Q: How can a small protein cover an exposed, isoleucine-rich sheet while satisfying the backbone groups and acidic side chain at its rim? That is the problem this site on a Thermoanaerobacteraceae NUDIX hydrolase poses for a 70-residue minibinder.

Target: MKQIIVGVGGIVIKDSKILLVRHTYGQFKGKWIIPGGHIEAGENIDDAVLREIKEETSIEARVKNIISIRSILLPDGNSEIYIVFLLDYVSGIPTPDGIENDAADFFDIDKVIYDENVVYLSRYLIKKGIDAQL

Starting binder: MKKRKVIIKISKEFKEPLLDVLKEIFGDDVEVKDDGDFVSFIIESPDEVFNKLKDKFGPSEFLKFLEEEE

Predicted complex (target, then binder):
Amino acid sequence: MKQIIVGVGGIVIKDSKILLVRHTYGQFKGKWIIPGGHIEAGENIDDAVLREIKEETSIEARVKNIISIRSILLPDGNSEIYIVFLLDYVSGIPTPDGIENDAADFFDIDKVIYDENVVYLSRYLIKKGIDAQL
Amino acid sequence: MKKRKVIIKISKEFKEPLLDVLKEIFGDDVEVKDDGDFVSFIIESPDEVFNKLKDKFGPSEFLKFLEEEE
């Protein structure tokens, strides 16, 4: 049975910088990506994105709005609905989880959107989020 | 035609932005159920509608909403 997975991602903004994590696994190993993950059963998606941010980066954030909804066909043949939020920084120092990611930090937005070490979809979504703020 | 079902739950303050986006994509296949401080969107739609999302980044109304200040 094919399963629809719901995933969330968060664009956390602090002082015109964006929070990214560097993956240790999969097709994006060694690449920077916006933090996120899959929802848990019964979890609302705005709580899910905050949980994933905290787990992956130790950052406390607040949901500001929804930027994007799209489908992603995963390598295993499952479909994912991927929902991306715009978030405001609240507190914390970026600290990677040391398991699924080995780095977490805030980066200048204007450098991120042209950096090939950042996953293309993340670069695109960040650019859309910046344009929406202007 | 085979249909898929997904349930998306979110805090009620985001009901209208998310409803607008989901209705644009899924039309009348979106059912809304209010549940106190939360809202659930129940979507049952053919596979091809779910797969079309990969070719679109953010509906224009959703991005337009983000561009306008409250």

A: It takes nonpolar side chains that fit the surface and hydrogen-bonding partners for its edges. All structures and effects here come from computer predictions, not measurements. Each variant is compared with the template, the best binder so far.

Q: Binder Phe65, in the third helix, has no stable contact with the target. What does Phe65 to Lys do?

A: The modelled interface improves greatly, and this becomes the template. Lys65 has no lasting partner either, but the binder shifts. Its Lys9 gains a hydrogen bond to target Gly42, Leu22 meets target Ile69, and Ile8 trades target Ile83 for Ile81, which binder Val6 leaves. The benefit is probably indirect.

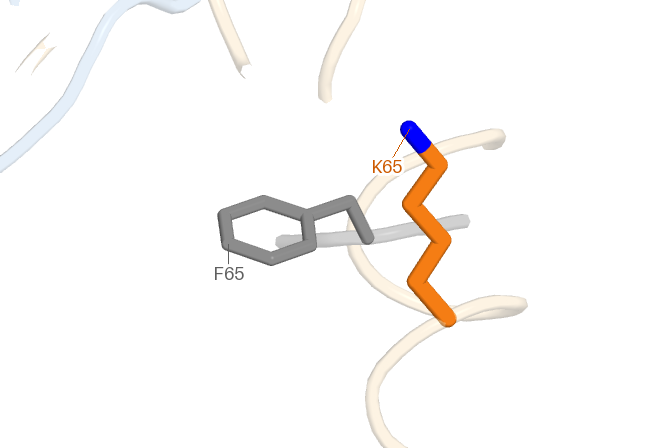
Phe65 to Lys, with the old binder overlaid on the new pose; close-ups show old side chains gray, new ones orange and any nearby target residues blue. Throughout, dashed lines are the polar contacts of just the one model drawn; a bond that most other predictions lack is treated as absent in the text.

Q: In the second helix, binder Phe50 rests against target Ile4 and Ile81, and its backbone hydrogen-bonds to Ser71. What about Phe50 to Val?

A: Predicted binding is reduced, so Phe stays. The binder moves, and valine keeps only target Ile4, probably being too short to bridge both isoleucines.

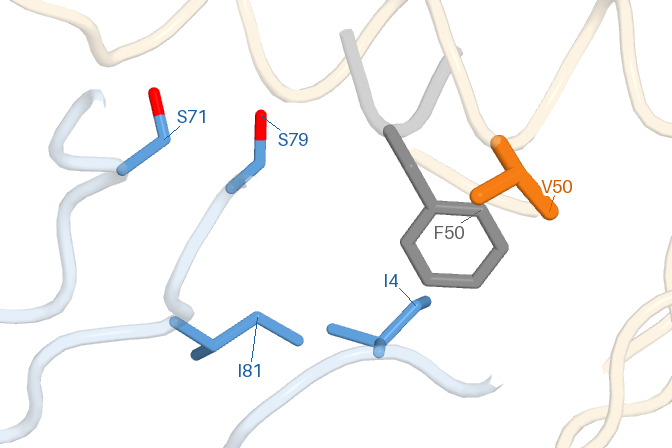
Phe50 to Val, with target Ile4, Ser71 and Ile81.

Q: And Ile8 to Met, where the binder's first strand meets target Ile45 and Ile81?

A: The modelled interface deteriorates sharply. In an altered pose, methionine touches target Val6 and Ile83 instead. Compact, branched isoleucine may suit both the strand and this patch better.

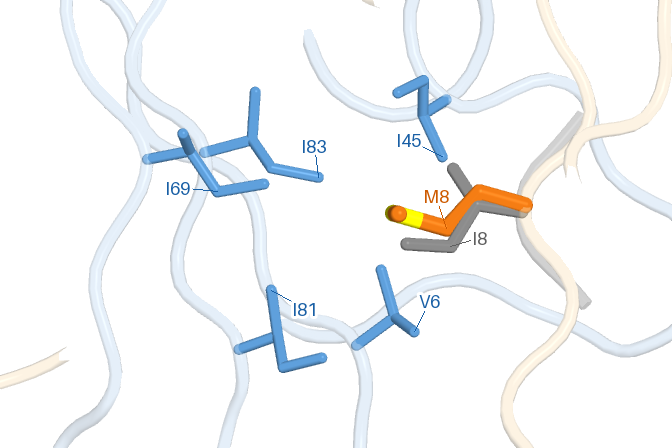
Ile8 to Met, with target Val6, Ile45, Ile81 and Ile83.

Q: Returning to the ring against target Ile4 and Ile81, what does Phe50 to Pro do?

A: It is predicted to diminish binding greatly. The binder repositions, and proline retains the backbone bond to target Ser71 but reaches neither isoleucine. Losing more packing than valine does may explain the larger cost, and proline could also distort the helix.

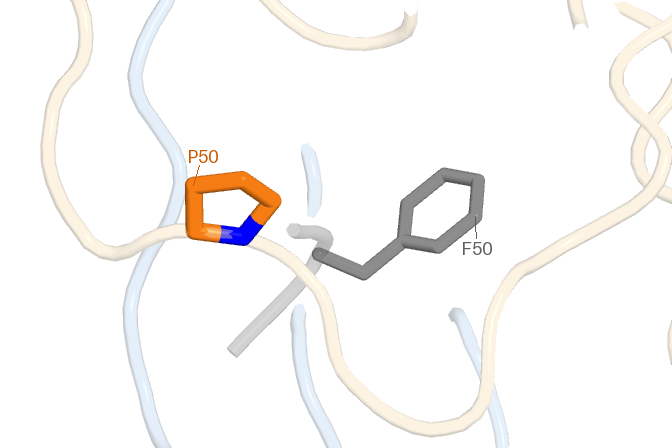
Phe50 to Pro, with the old binder overlaid on the new pose.

Q: One variant combines Val21 to Ala, Ile25 to Leu and Lys56 to Phe. The first two sit in the binder's first helix against target Ile69, while Lys56, in a loop, bonds backbone to backbone with that residue. How does it fare?

A: Predicted binding is improved, and all three swaps enter the template. Each keeps its contact with target Ile69. Elsewhere, binder Ile8 gains target Val6, and binder Asp47 and Asn51 reach target Lys2. The nonpolar fit may be better, but no single swap can take the credit.

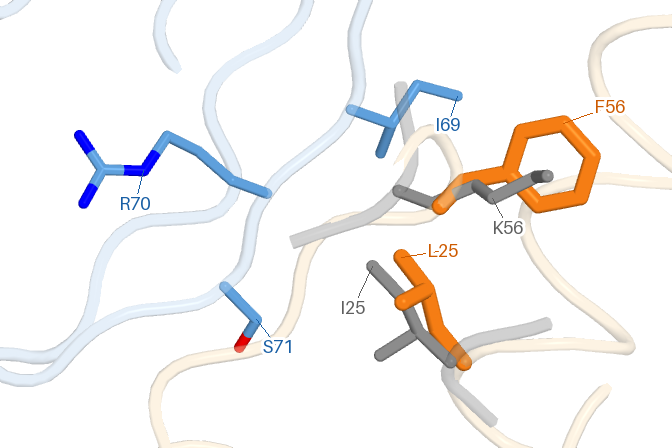
Lys56 to Phe and Ile25 to Leu, with target Ile69, Arg70 and Ser71.

Q: Binder Phe38, on the third strand, lies against target Asn44. What comes of Phe38 to His?

A: Predicted binding is essentially unchanged, and the template keeps Phe. Histidine preserves the contact and adds a hydrogen bond, while the third helix meets target Tyr120 and Leu121. The new bond may simply replace one with water.

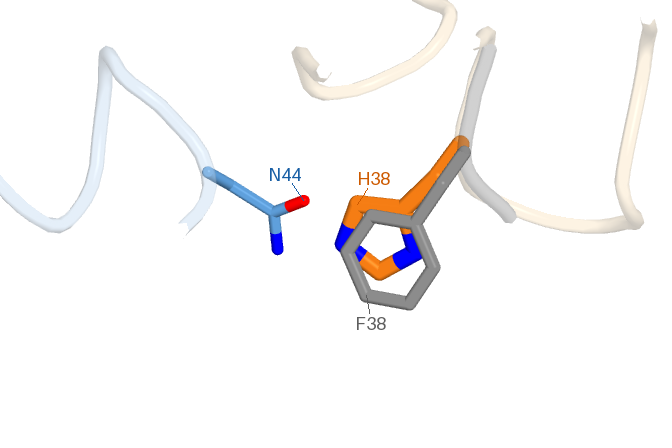
Phe38 to His, beside target Asn44.

Q: What about Leu18 to Tyr, where the binder's first helix touches target Ile66?

A: Predicted binding is greatly reduced. The binder cannot be placed reliably, so its new contacts are unknown. A bulky ring with a hydroxyl may not fit this nonpolar spot.

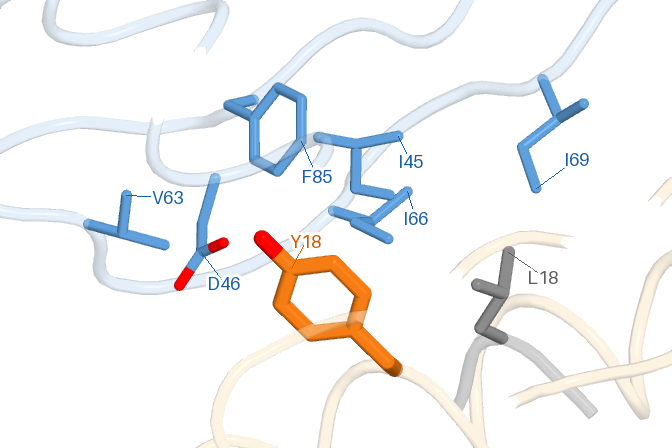
Leu18 to Tyr, with target Val63, Ile66, Ile69 and Phe85.

Q: Binder Ser11, on the first strand, hydrogen-bonds to target Asp46 through both backbone and side chain. How does Ser11 to Tyr compare?

A: The modelled interface deteriorates severely, leaving no trustworthy pose. Tyrosine also has a hydroxyl, but presumably holds it too far out to reproduce serine's paired bonds.

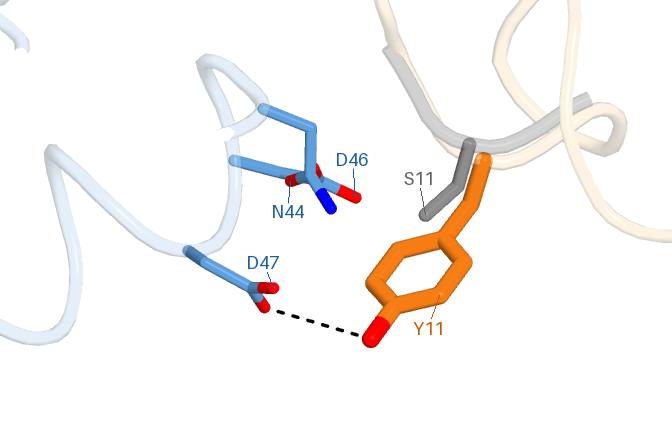
Ser11 to Tyr, with target Asn44, Asp46 and Asp47.

Q: The binder's Asp47, in the second helix, touches target Lys2. What follows from Asp47 to Glu?

A: This swap is predicted to boost binding and joins the template. Glutamate lies against target Met1 instead, while binder Ile8 loses target Val6 and binder Asn51 loses its bond to target Lys2. The extra reach may suit the start of the target chain, though the contacts do not clearly explain the gain.

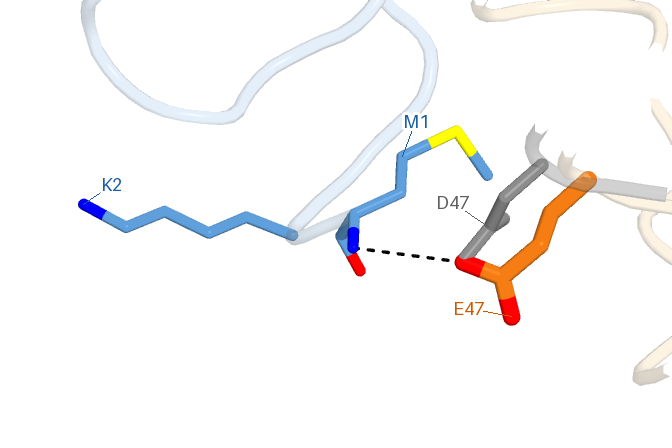
Asp47 to Glu, with target Met1 and Lys2.

Q: Consider Lys9 to Asp, Ile10 to Leu and Phe26 to Tyr together. On the binder's first strand, Lys9 touches target Asn44 and bonds to the backbones of Gly42 and Ile45, while Ile10 meets target Ile45, Asp46 and Phe85. Phe26, in its first helix, contacts target Ile81. What happens?

A: Predicted binding is much reduced, and no dependable placement emerges. Aspartate near an acidic rim, a reshaped side chain or a buried hydroxyl could each contribute, but their effects cannot be separated.

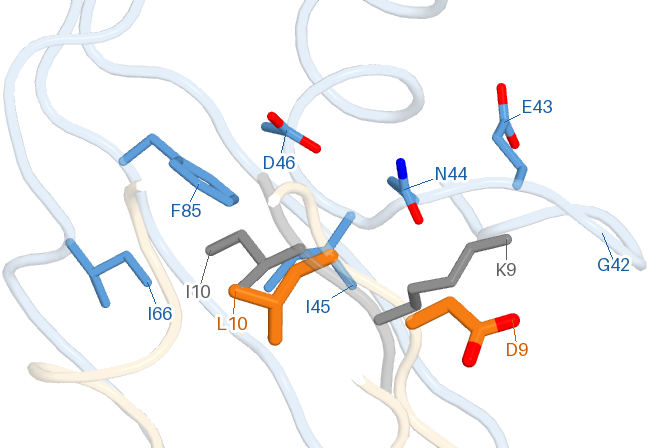
Lys9 to Asp and Ile10 to Leu, with target Gly42, Asn44, Ile45, Asp46 and Phe85.

Q: And Ile10 to Met alone, at that contact with target Ile45, Asp46 and Phe85?

A: The modelled interface deteriorates. Methionine keeps target Ile45 and Phe85 and adds Ile66, but both it and binder Phe14 lose target Asp46. Isoleucine's branched shape probably seats this edge better.

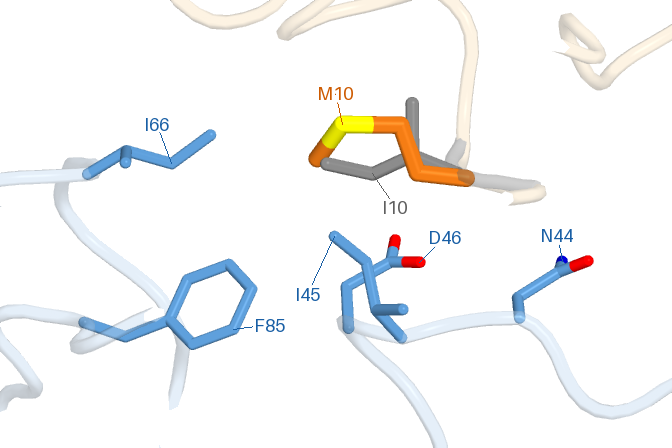
Ile10 to Met, with target Ile45, Asp46, Ile66 and Phe85.

Q: What does Ser11 to Val do, where serine bonds to target Asp46?

A: It is predicted to diminish binding strongly. The binder shifts, valine finds no stable partner, and binder Phe14 also leaves target Asp46. Valine is fairly small but lacks a hydroxyl, suggesting that modest size is not enough.

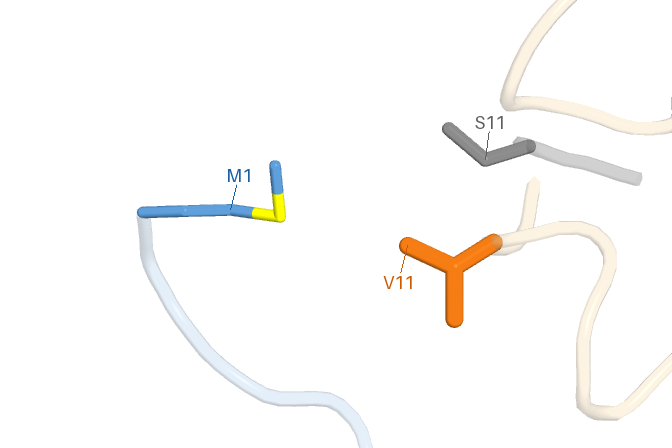
Ser11 to Val, with target Met1 and the old binder overlaid on the new pose.

Q: How about Ser11 to His, replacing the same partner of target Asp46?

A: Again, predicted binding is greatly reduced. Histidine makes no persistent contact in the shifted pose, and binder Phe38 loses target Asn44. Taken together, the replacements suggest a need for a hydroxyl close to the backbone.

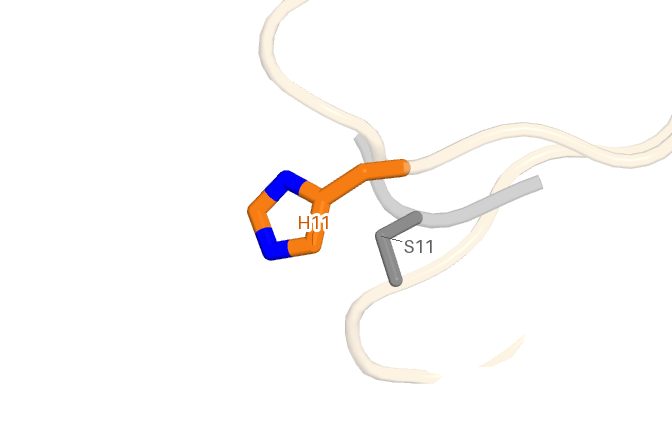
Ser11 to His, with the old binder overlaid on the new pose.

Q: Binder Ala21 sits against target Ile69. What is the effect of Ala21 to Arg?

A: The modelled interface deteriorates markedly. Arginine bonds to the backbone of target Ile66 instead, and the binder moves. It gains bonds to target Ser71 but loses the one to Gly42, and its Ile8 and Phe26 leave target Ile81. Accommodating the long, charged chain probably disrupts packing elsewhere.

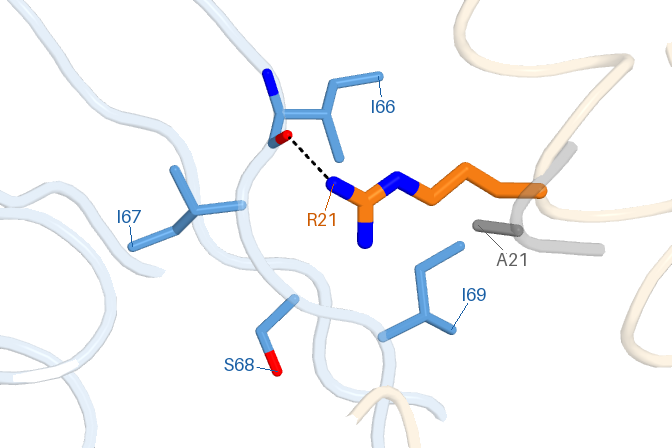
Ala21 to Arg, with target Ile66, Ser68 and Ile69.

Q: Binder Phe14, in a loop, touches target Asp46 and Val63. What about Phe14 to Trp?

A: Predicted binding stays about level, so Phe remains. Tryptophan keeps both partners and adds target Lys64 and Asn65, contacts that may be too peripheral to matter.

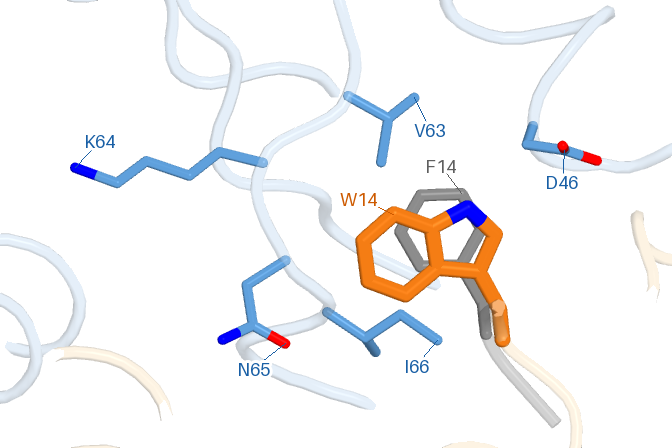
Phe14 to Trp, with target Asp46, Val63, Lys64 and Asn65.

Q: And Glu47 to Met, where the binder touches target Met1?

A: The modelled interface holds roughly steady, and the template keeps Glu. Methionine contacts target Ile4 instead, perhaps an even trade, which suggests that negative charge is not essential here.

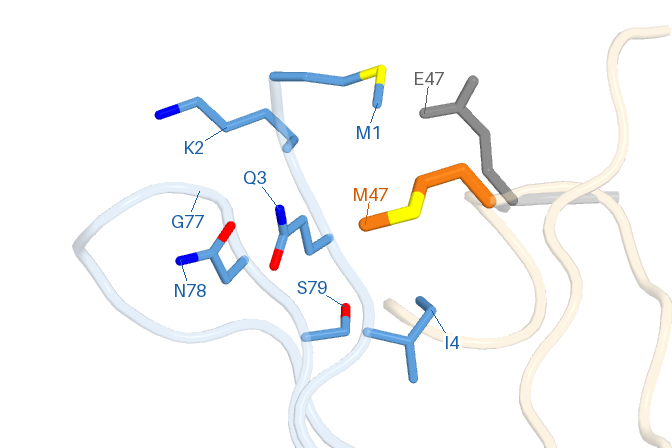
Glu47 to Met, with target Met1, Lys2 and Ile4.

Q: Which variant ranks highest overall?

A: The one carrying Phe65 to Lys, Val21 to Ala, Ile25 to Leu, Lys56 to Phe and Asp47 to Glu. Its predicted binding is greatly improved over the start, and its interface is confidently modelled.

Its sequence: MKKRKVIIKISKEFKEPLLDALKELFGDDVEVKDDGDFVSFIIESPEEVFNKLKDFFGPSEFLKKLEEEE

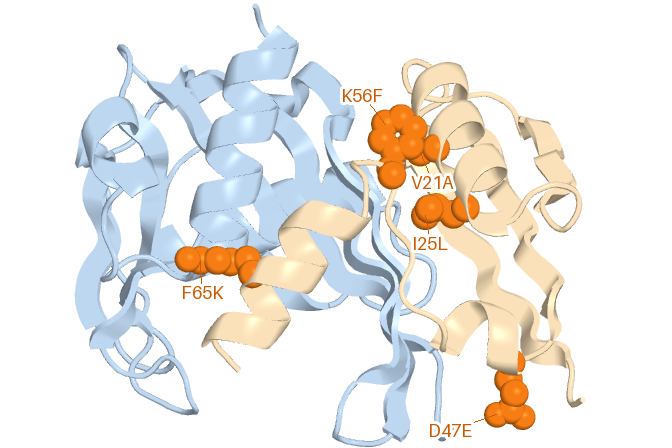
The final complex, with the target pale blue, the binder pale orange and side chains that differ from the start as orange spheres.

Q: What does this target want from a binder?

A: The predictions favor closely fitted nonpolar side chains: binder Ile8 and Ile10 around target Ile45, Leu18 against target Ile66, and Phe50 spanning target Ile4 and Ile81. Binder Ala21, Leu25 and Phe56 gather around target Ile69, though they are supported only as a group. At the rim, the favored design pairs Ser11 with target Asp46 and makes backbone bonds to target Ile45, Ile69, Ser71 and Leu73. The predictions also prefer Lys to Phe at binder position 65, and the longer Glu or Met at 47.

They argue against replacing binder Ser11, shrinking Phe50, or placing methionine at 8 or 10, tyrosine at 18 or arginine at 21. Extra contacts from binder positions 14 and 38 bring no clear predicted gain.